# Design review: a minibinder against a VRR-NUC domain-containing protein

Target sequence: MSEKSIVTKVLRYLKTVPGCFCWKEHGGMYGTAGIPDIIACVNGRFIAFEVKTPSGKTTKLQEATIRKILNAGGVAAVVHSVDEVKVIFEKHGLS

Starting binder, 65 residues: MSKEQKEFIRKAKELVKEYKEKGLEDHAEVIEMMIKSVLKHNSPKPIEVYKLGIEYFKKRLKELS

Predicted structure:
């Protein structure tokens, strides 16, 4: 399953969560370096997910960005499936 | 740049200053990433989500006061 397919499924799930606003950060030549693939806000929480295939690797910049979001009191993680997102949302009482 | 984008950038930069004054650099850098995203995209979509992110940081700043 491609990274793009996983992103699409995660966005579809997030759109079912009441009060969740989400956006896919766009990469490419004009993208913002280090910003996670998916940005969301729900119940006053800032949330970010970096999506990778099971074999995919994060960059040091992506890892640093995740740490900064966590240090700032947000929720951030690398996820490989929509099931991982659901687990995180359950853990934080967001679903 | 739209009026809504200009207003978002103004508010976000103000929060960056406030967090830096408190020594909370990671908070400031996350907000700066939002500013960069808004400046680089010609779309209203990031504004809708990032406005809620700004409200989170406003609330968080009050809690730390």
């Amino acid at each position: 399953m491609s990274e793009k397919s996983i992103v699409t499924k995660v966005l579809r799930y997030l759109k079912t969560v009441p009060g969740c606003f989400c956006w896919k950060e766009h990469g490419g030549m004009y993208g913002t370096a280090g910003i996670p693939d998916i940005i969301a806000c729900v119940n006053g929480r800032f949330i970010a997910f970096e999506v990778k295939t099971p074999s995919g690797k994060t960059t040091k910049l992506q890892e640093a960005t995740i740490r900064k979001i966590l240090n700032a009191g947000g929720v951030a993680a690398v996820v490989h499936s929509v099931d991982e997102v659901k687990v995180i949302f359950e853990k934080h009482g967001l679903s | 740049m739209s009026k809504e984008q200009k207003e978002f950038i103004r508010k976000a930069k103000e929060l960056v200053k406030e967090y830096k004054e408190k020594g909370l650099e990671d908070h400031a850098e996350v907000i700066e990433m939002m500013i960069k995203s808004v400046l680089k995209h010609n779309s209203p979509k990031p504004i809708e989500v990032y406005k809620l992110g700004i409200e989170y940081f406003k609330k968080r700043l009050k809690e730390l006061s």

The site on this VRR-NUC domain-containing protein centred on hydrophobic strand residues F21, W23, I39, C41 and F46. Beside them lay a loop bearing E25 and a helix bearing T65, K68, I69, N71 and A72. The binder met this surface with its second and third helices. All structures and outcomes here were computed, and none was measured experimentally. Each round altered the baseline, the best design up to that point.

## The strand surface and its borders

In round 1, the L52V variant showed essentially unchanged predicted binding and was not kept. On binder helix 3, valine reached target F21 and C41 as leucine had, although binder V49 lost contact with target A40. The shorter side chain apparently sufficed.

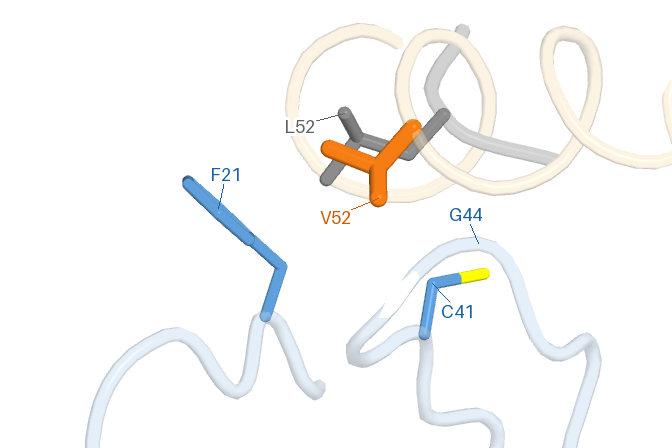
L52V beside target F21, C41 and G44, with the old side chain gray, the new one orange and target residues blue. Here and below, any dashes link polar atoms that lie close in one sampled model; the description keeps to bonds found in a majority of the models.

M34V, in round 2, amounted to a predicted downgrade in binding. The helix 2 methionine had rested against target F46, and the variant could not be placed reliably. A short, branched valine may have lacked the reach or shape for that spot.

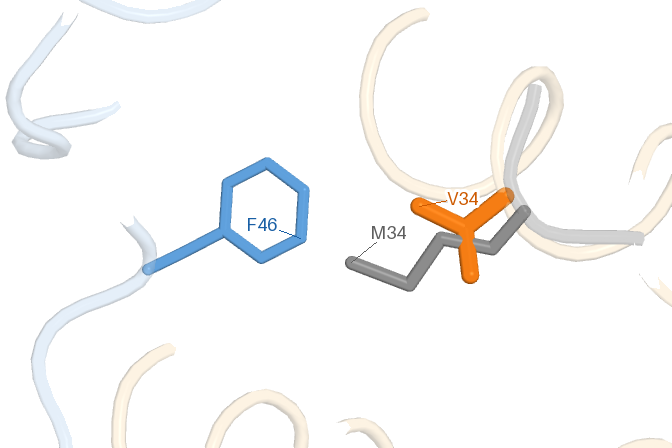
M34V with target F46.

Round 3 combined D26H, H27Y, Y50V and G53F, and read as a large loss in expected affinity. No dependable pose emerged. In the baseline, binder D26 and Y50 had hydrogen-bonded to target N71 and E25 respectively, H27 had met target A72, and G53 had grazed target C41 and F46. Lost bonds or crowding were plausible causes, but no single change could be blamed.

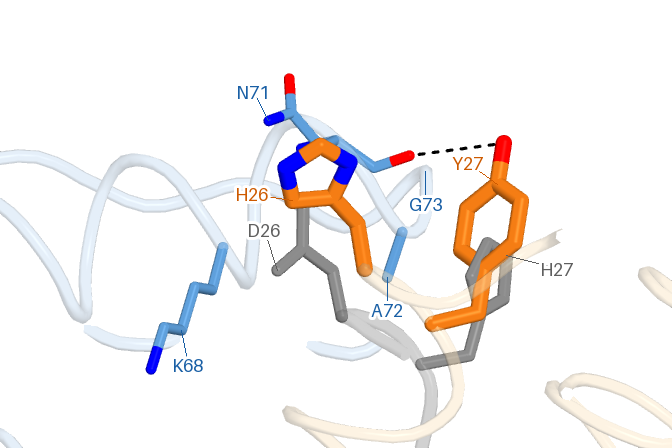
D26H and H27Y near target K68, N71, A72 and G73.

## The centre and edge of the helix 2 face

Round 4 brought S37I, which raised modelled affinity and entered the baseline. Serine had hydrogen-bonded to target E25, whereas isoleucine lay against target W23, I39 and F46. Covering this hydrophobic patch probably outweighed the lost bond.

Other contacts shifted too. Binder K40 gained a salt bridge to target E25, binder K45 reached target F21, and binder V30 exchanged target K68 for A72. Binder H41 and P46 lost their respective contacts with target H26 and W23.

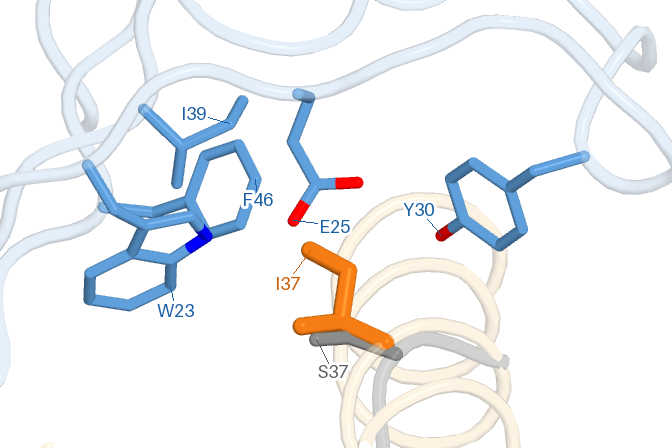
S37I among target W23, E25, I39 and F46, with the old binder laid onto the new pose.

Once D26E was in the sequence, in round 5, predicted affinity was lower. At this edge of the interface, both acids touched target K68 and N71 and hydrogen-bonded to N71, so the contacts did not explain the loss. The longer, more flexible glutamate may have been costlier to hold in place.

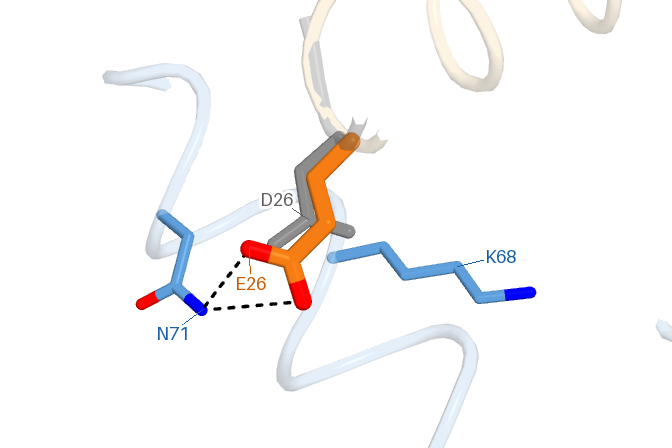
D26E beside target K68 and N71.

Next to the baseline, round 6's I37W variant was predicted to bind far worse. Isoleucine had fitted against target W23, I39 and F46, while the tryptophan variant had no trustworthy placement. Its double ring was probably too bulky for the space.

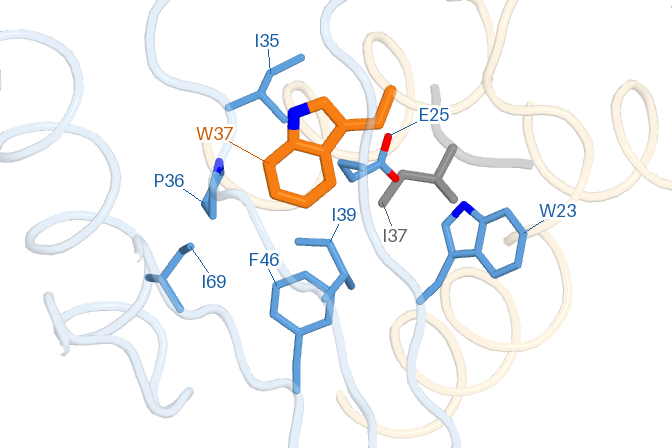
I37W amid target W23, E25, I35, I39 and F46.

## Around target W23 and E25

In round 7, the Y50F variant showed better computed binding and became the baseline. Both rings contacted target W23 and F46 from helix 3, and binder I37 added contacts with target E25 and I35. The tyrosine had already lost its original hydrogen bond to E25, so removing its hydroxyl may have spared the cost of burying an unpaired polar group.

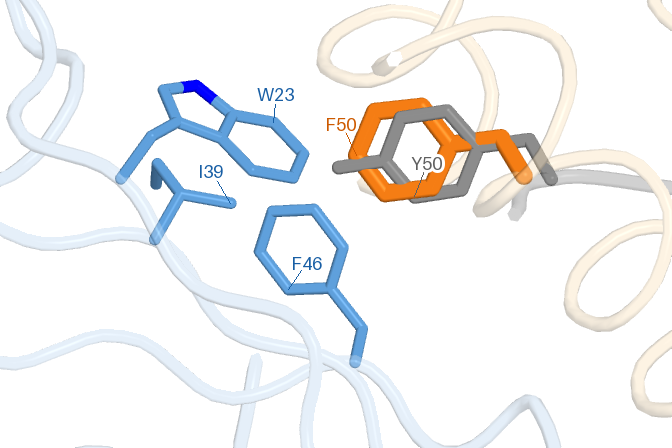
Y50F against target W23, I39 and F46.

Round 8's D26E, I37Q, H41A and F50Y added up to a large predicted downgrade, with no reliable complex. The set put a polar amide at the hydrophobic centre, removed the histidine that by then hydrogen-bonded to target E25, and restored the hydroxyl at position 50. D26E and tyrosine 50 had each fared worse separately, but the shares of this loss were unknown.

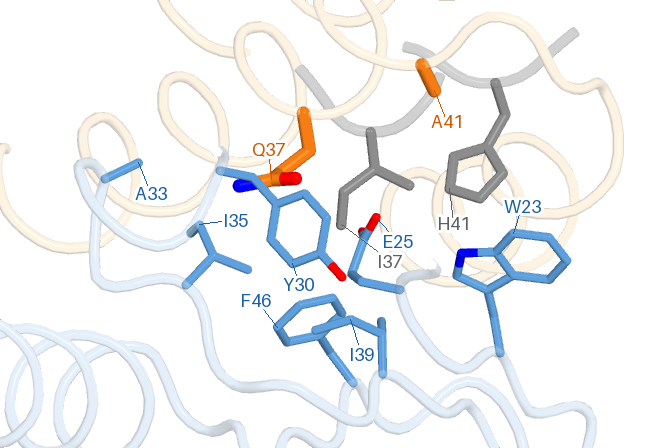
I37Q and H41A near target W23, E25, I35, I39 and F46.

H41R, in round 9, probably made no real difference to modelled affinity and was not adopted. Near the end of helix 2, histidine's hydrogen bond to target E25 gave way to a salt bridge. Arginine also touched target W23 and hydrogen-bonded to the backbone of target K24. The cost of ordering and desolvating it may have offset these additions.

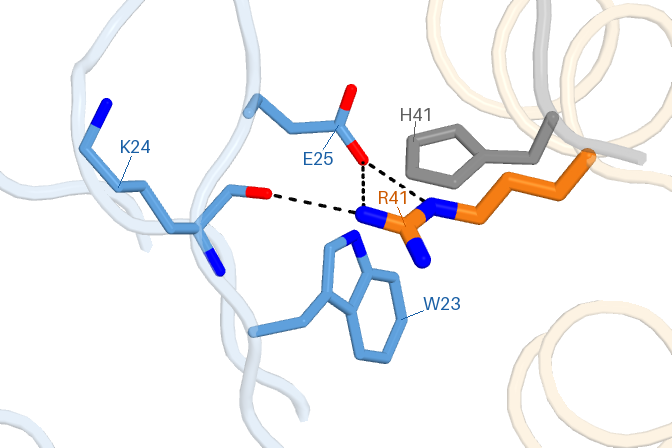
H41R with target W23, K24 and E25.

## The target helix and neighbouring strands

Round 10 introduced D26T, K36L, V49D and Y56N, which sharply lowered predicted affinity and left the pose uncertain. Binder K36 had lacked a steady partner, but V49 had sat against target F21, W23 and C41, and Y56 had touched target G44 and hydrogen-bonded to the G73 backbone. A charge at position 49 looked especially unsuitable, though it was never tested alone.

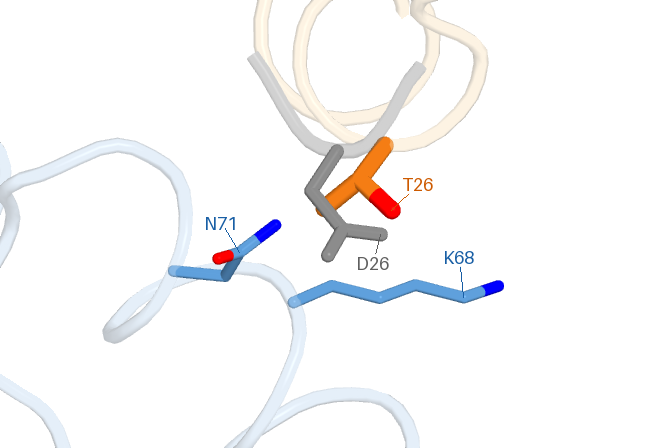
D26T, one of this round's changes, near target K68 and N71.

With only D26T in the sequence, in round 11, expected affinity was lower. Threonine kept the contact with target K68 but lost N71, including the hydrogen bond. This loss was smaller than round 10's, suggesting that the other changes there had added harm.

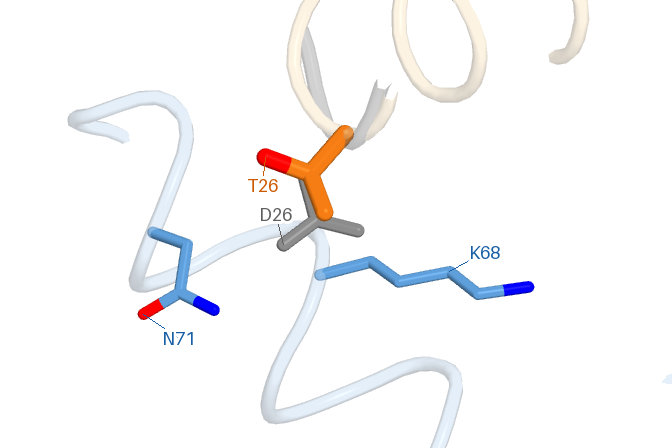
D26T beside target K68 and N71.

Against the baseline, round 12's variant with D26I, E29W, V30I and L52Q was modelled to bind far worse. It yielded no convincing pose. The changes removed the groups behind the hydrogen bond to target N71 and binder E29's salt bridge to target K68, which may have loosened this edge. They also enlarged V30, which had nestled among target F46, I69 and A72, while L52 had only brushed target G44.

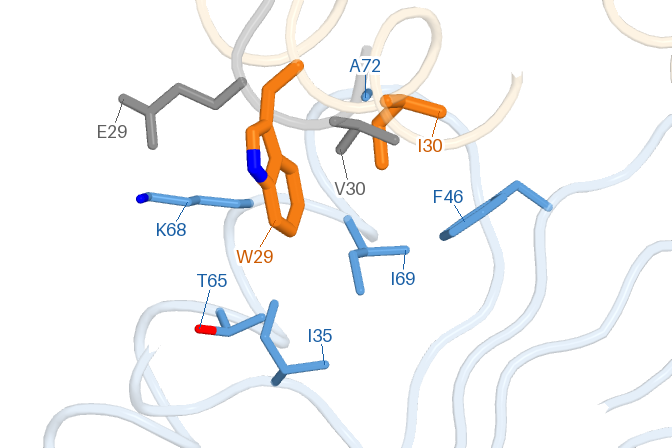
E29W and V30I near target F46, T65, K68, I69 and A72.

In round 13, the M34L variant showed poorer predicted binding. Leucine still met target F46, but binder F57 lost contact with target A72. Together with M34V, this suggested that unbranched, flexible methionine fitted here better than branched side chains.

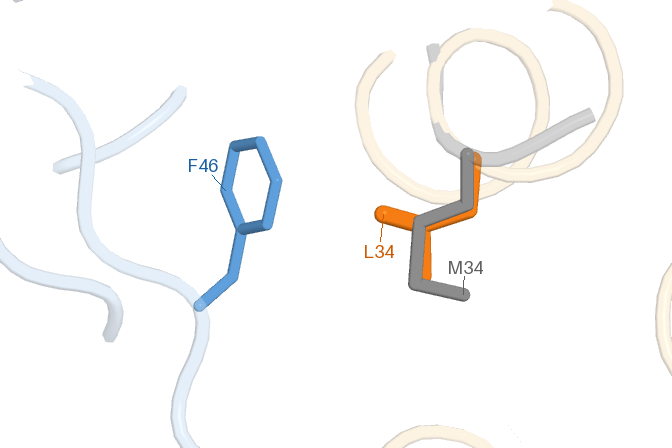
M34L against target F46.

M33T, I37H, H41N and G53S, in round 14, were a large computed downgrade, and the binder's placement was unresolved. Binder M33 had leaned on target T65 and I69, and I37 had covered the hydrophobic centre, so making both more polar probably weakened the packing. Their effects could not be separated from those of replacing H41, by target E25, or G53, by target G44.

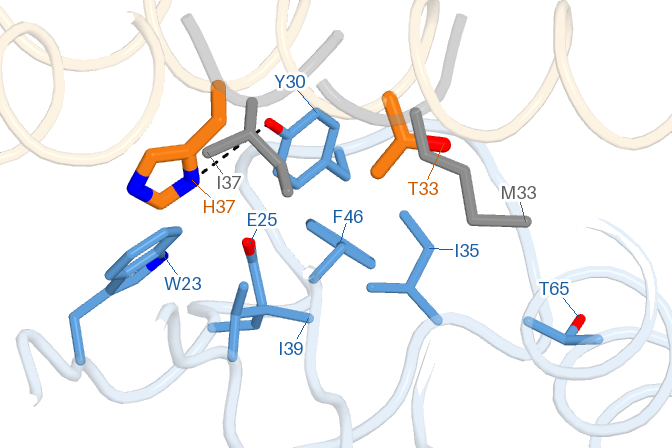
I37H and M33T among target W23, I35, I39, F46 and T65.

## The rim of the interface

Round 15's I9L, K36A, K45E and E55K read as a gain in predicted affinity, and all were carried forward. Binder positions 9, on helix 1, and 55, on helix 3, had no stable target contact before or after. A36 only skimmed target T32 and I35, and E45 gave up lysine's contact with target F21. These contacts did not explain the gain. Helix stability or charge balance may have contributed, but no change could be credited individually.

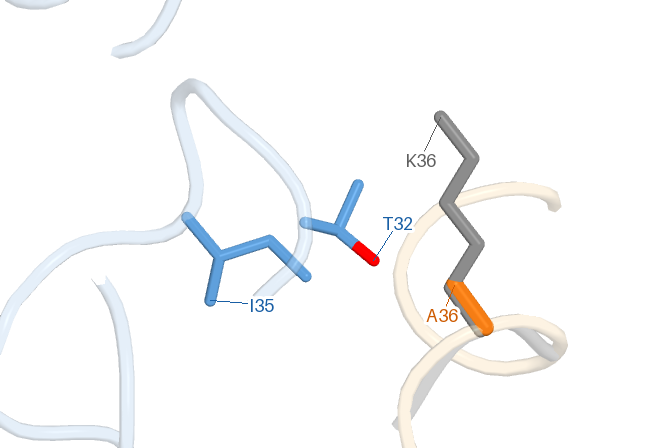
K36A near target T32 and I35.

Round 16 tried D26L, which greatly lowered modelled affinity. Leucine still touched target K68 and N71 but could not hydrogen-bond to N71, and it removed a negative charge beside the lysine. With glutamate and threonine also faring worse, the position seemed to favor both aspartate's carboxylate and its short reach.

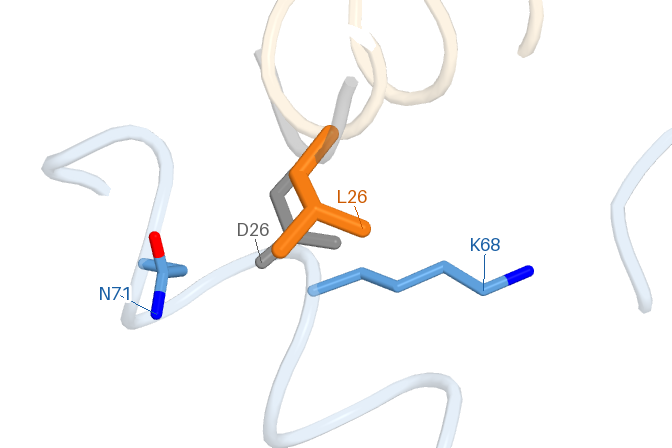
D26L beside target K68 and N71.

Once H27I, A36I, K40S and G53S were in place, in round 17, predicted affinity was about the same, and the baseline stood. Binder I27 retained the contact with target A72, I36 reached target Y30 and I35, and S53 hydrogen-bonded to the target G44 backbone. Binder E45 gained target F21 and W23, and P46 gained W23.

In exchange, position 40 traded its salt bridge to target E25 and its bond to the H26 backbone for contact with Y30. Binder I37 also lost target E25, and Y56 lost target G44 and G73. Gains and losses may have cancelled.

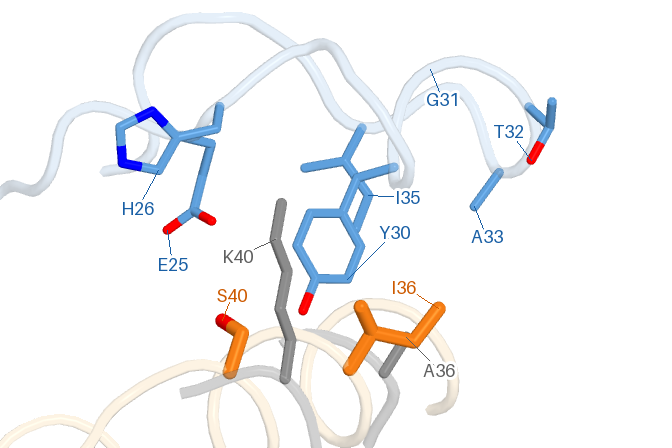
K40S and A36I near target E25, H26, Y30, T32 and I35.

## What the target wants from a binder

The best design came from round 15 and carried I9L, K36A, S37I, K45E, Y50F and E55K. It was predicted to bind far better than the starting design, through a confidently modelled interface.

Final binder: MSKEQKEFLRKAKELVKEYKEKGLEDHAEVIEMMIAIVLKHNSPEPIEVFKLGIKYFKKRLKELS

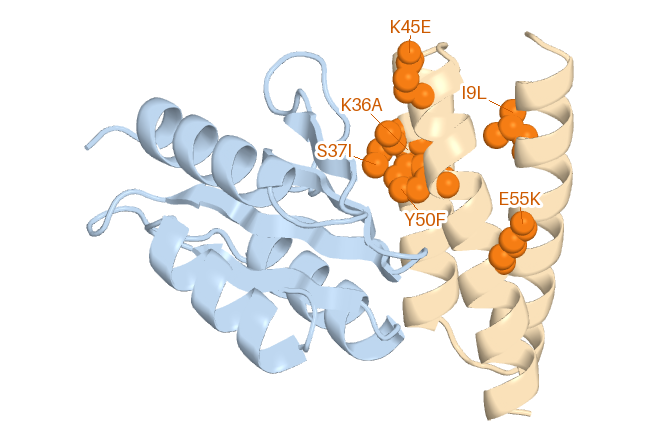
The whole final complex, with the target pale blue, the binder pale orange and side chains that differ from the start as orange spheres.

The predictions favored closely fitted hydrophobic side chains over target W23, I39 and F46. Single changes supported isoleucine at binder position 37, phenylalanine at 50 and methionine at 34. Binder V30, M33 and V49 extended this surface, though none was tested alone.

At the edges, the predictions favored aspartate at binder position 26, facing target K68 and N71. The best model also paired binder E29 with target K68, binder K40 and H41 with target E25, and binder Y56 with the target G73 backbone. Arginine at 41 and valine at 52 were tolerated without benefit.

The predictions argued against tryptophan or serine at 37, valine or leucine at 34, and glutamate, threonine or leucine at 26. Sets of changes that put polar or charged residues at 33, 37 or 49 also fared badly, so the favored pattern was a snug nonpolar centre with polar partners around its rim.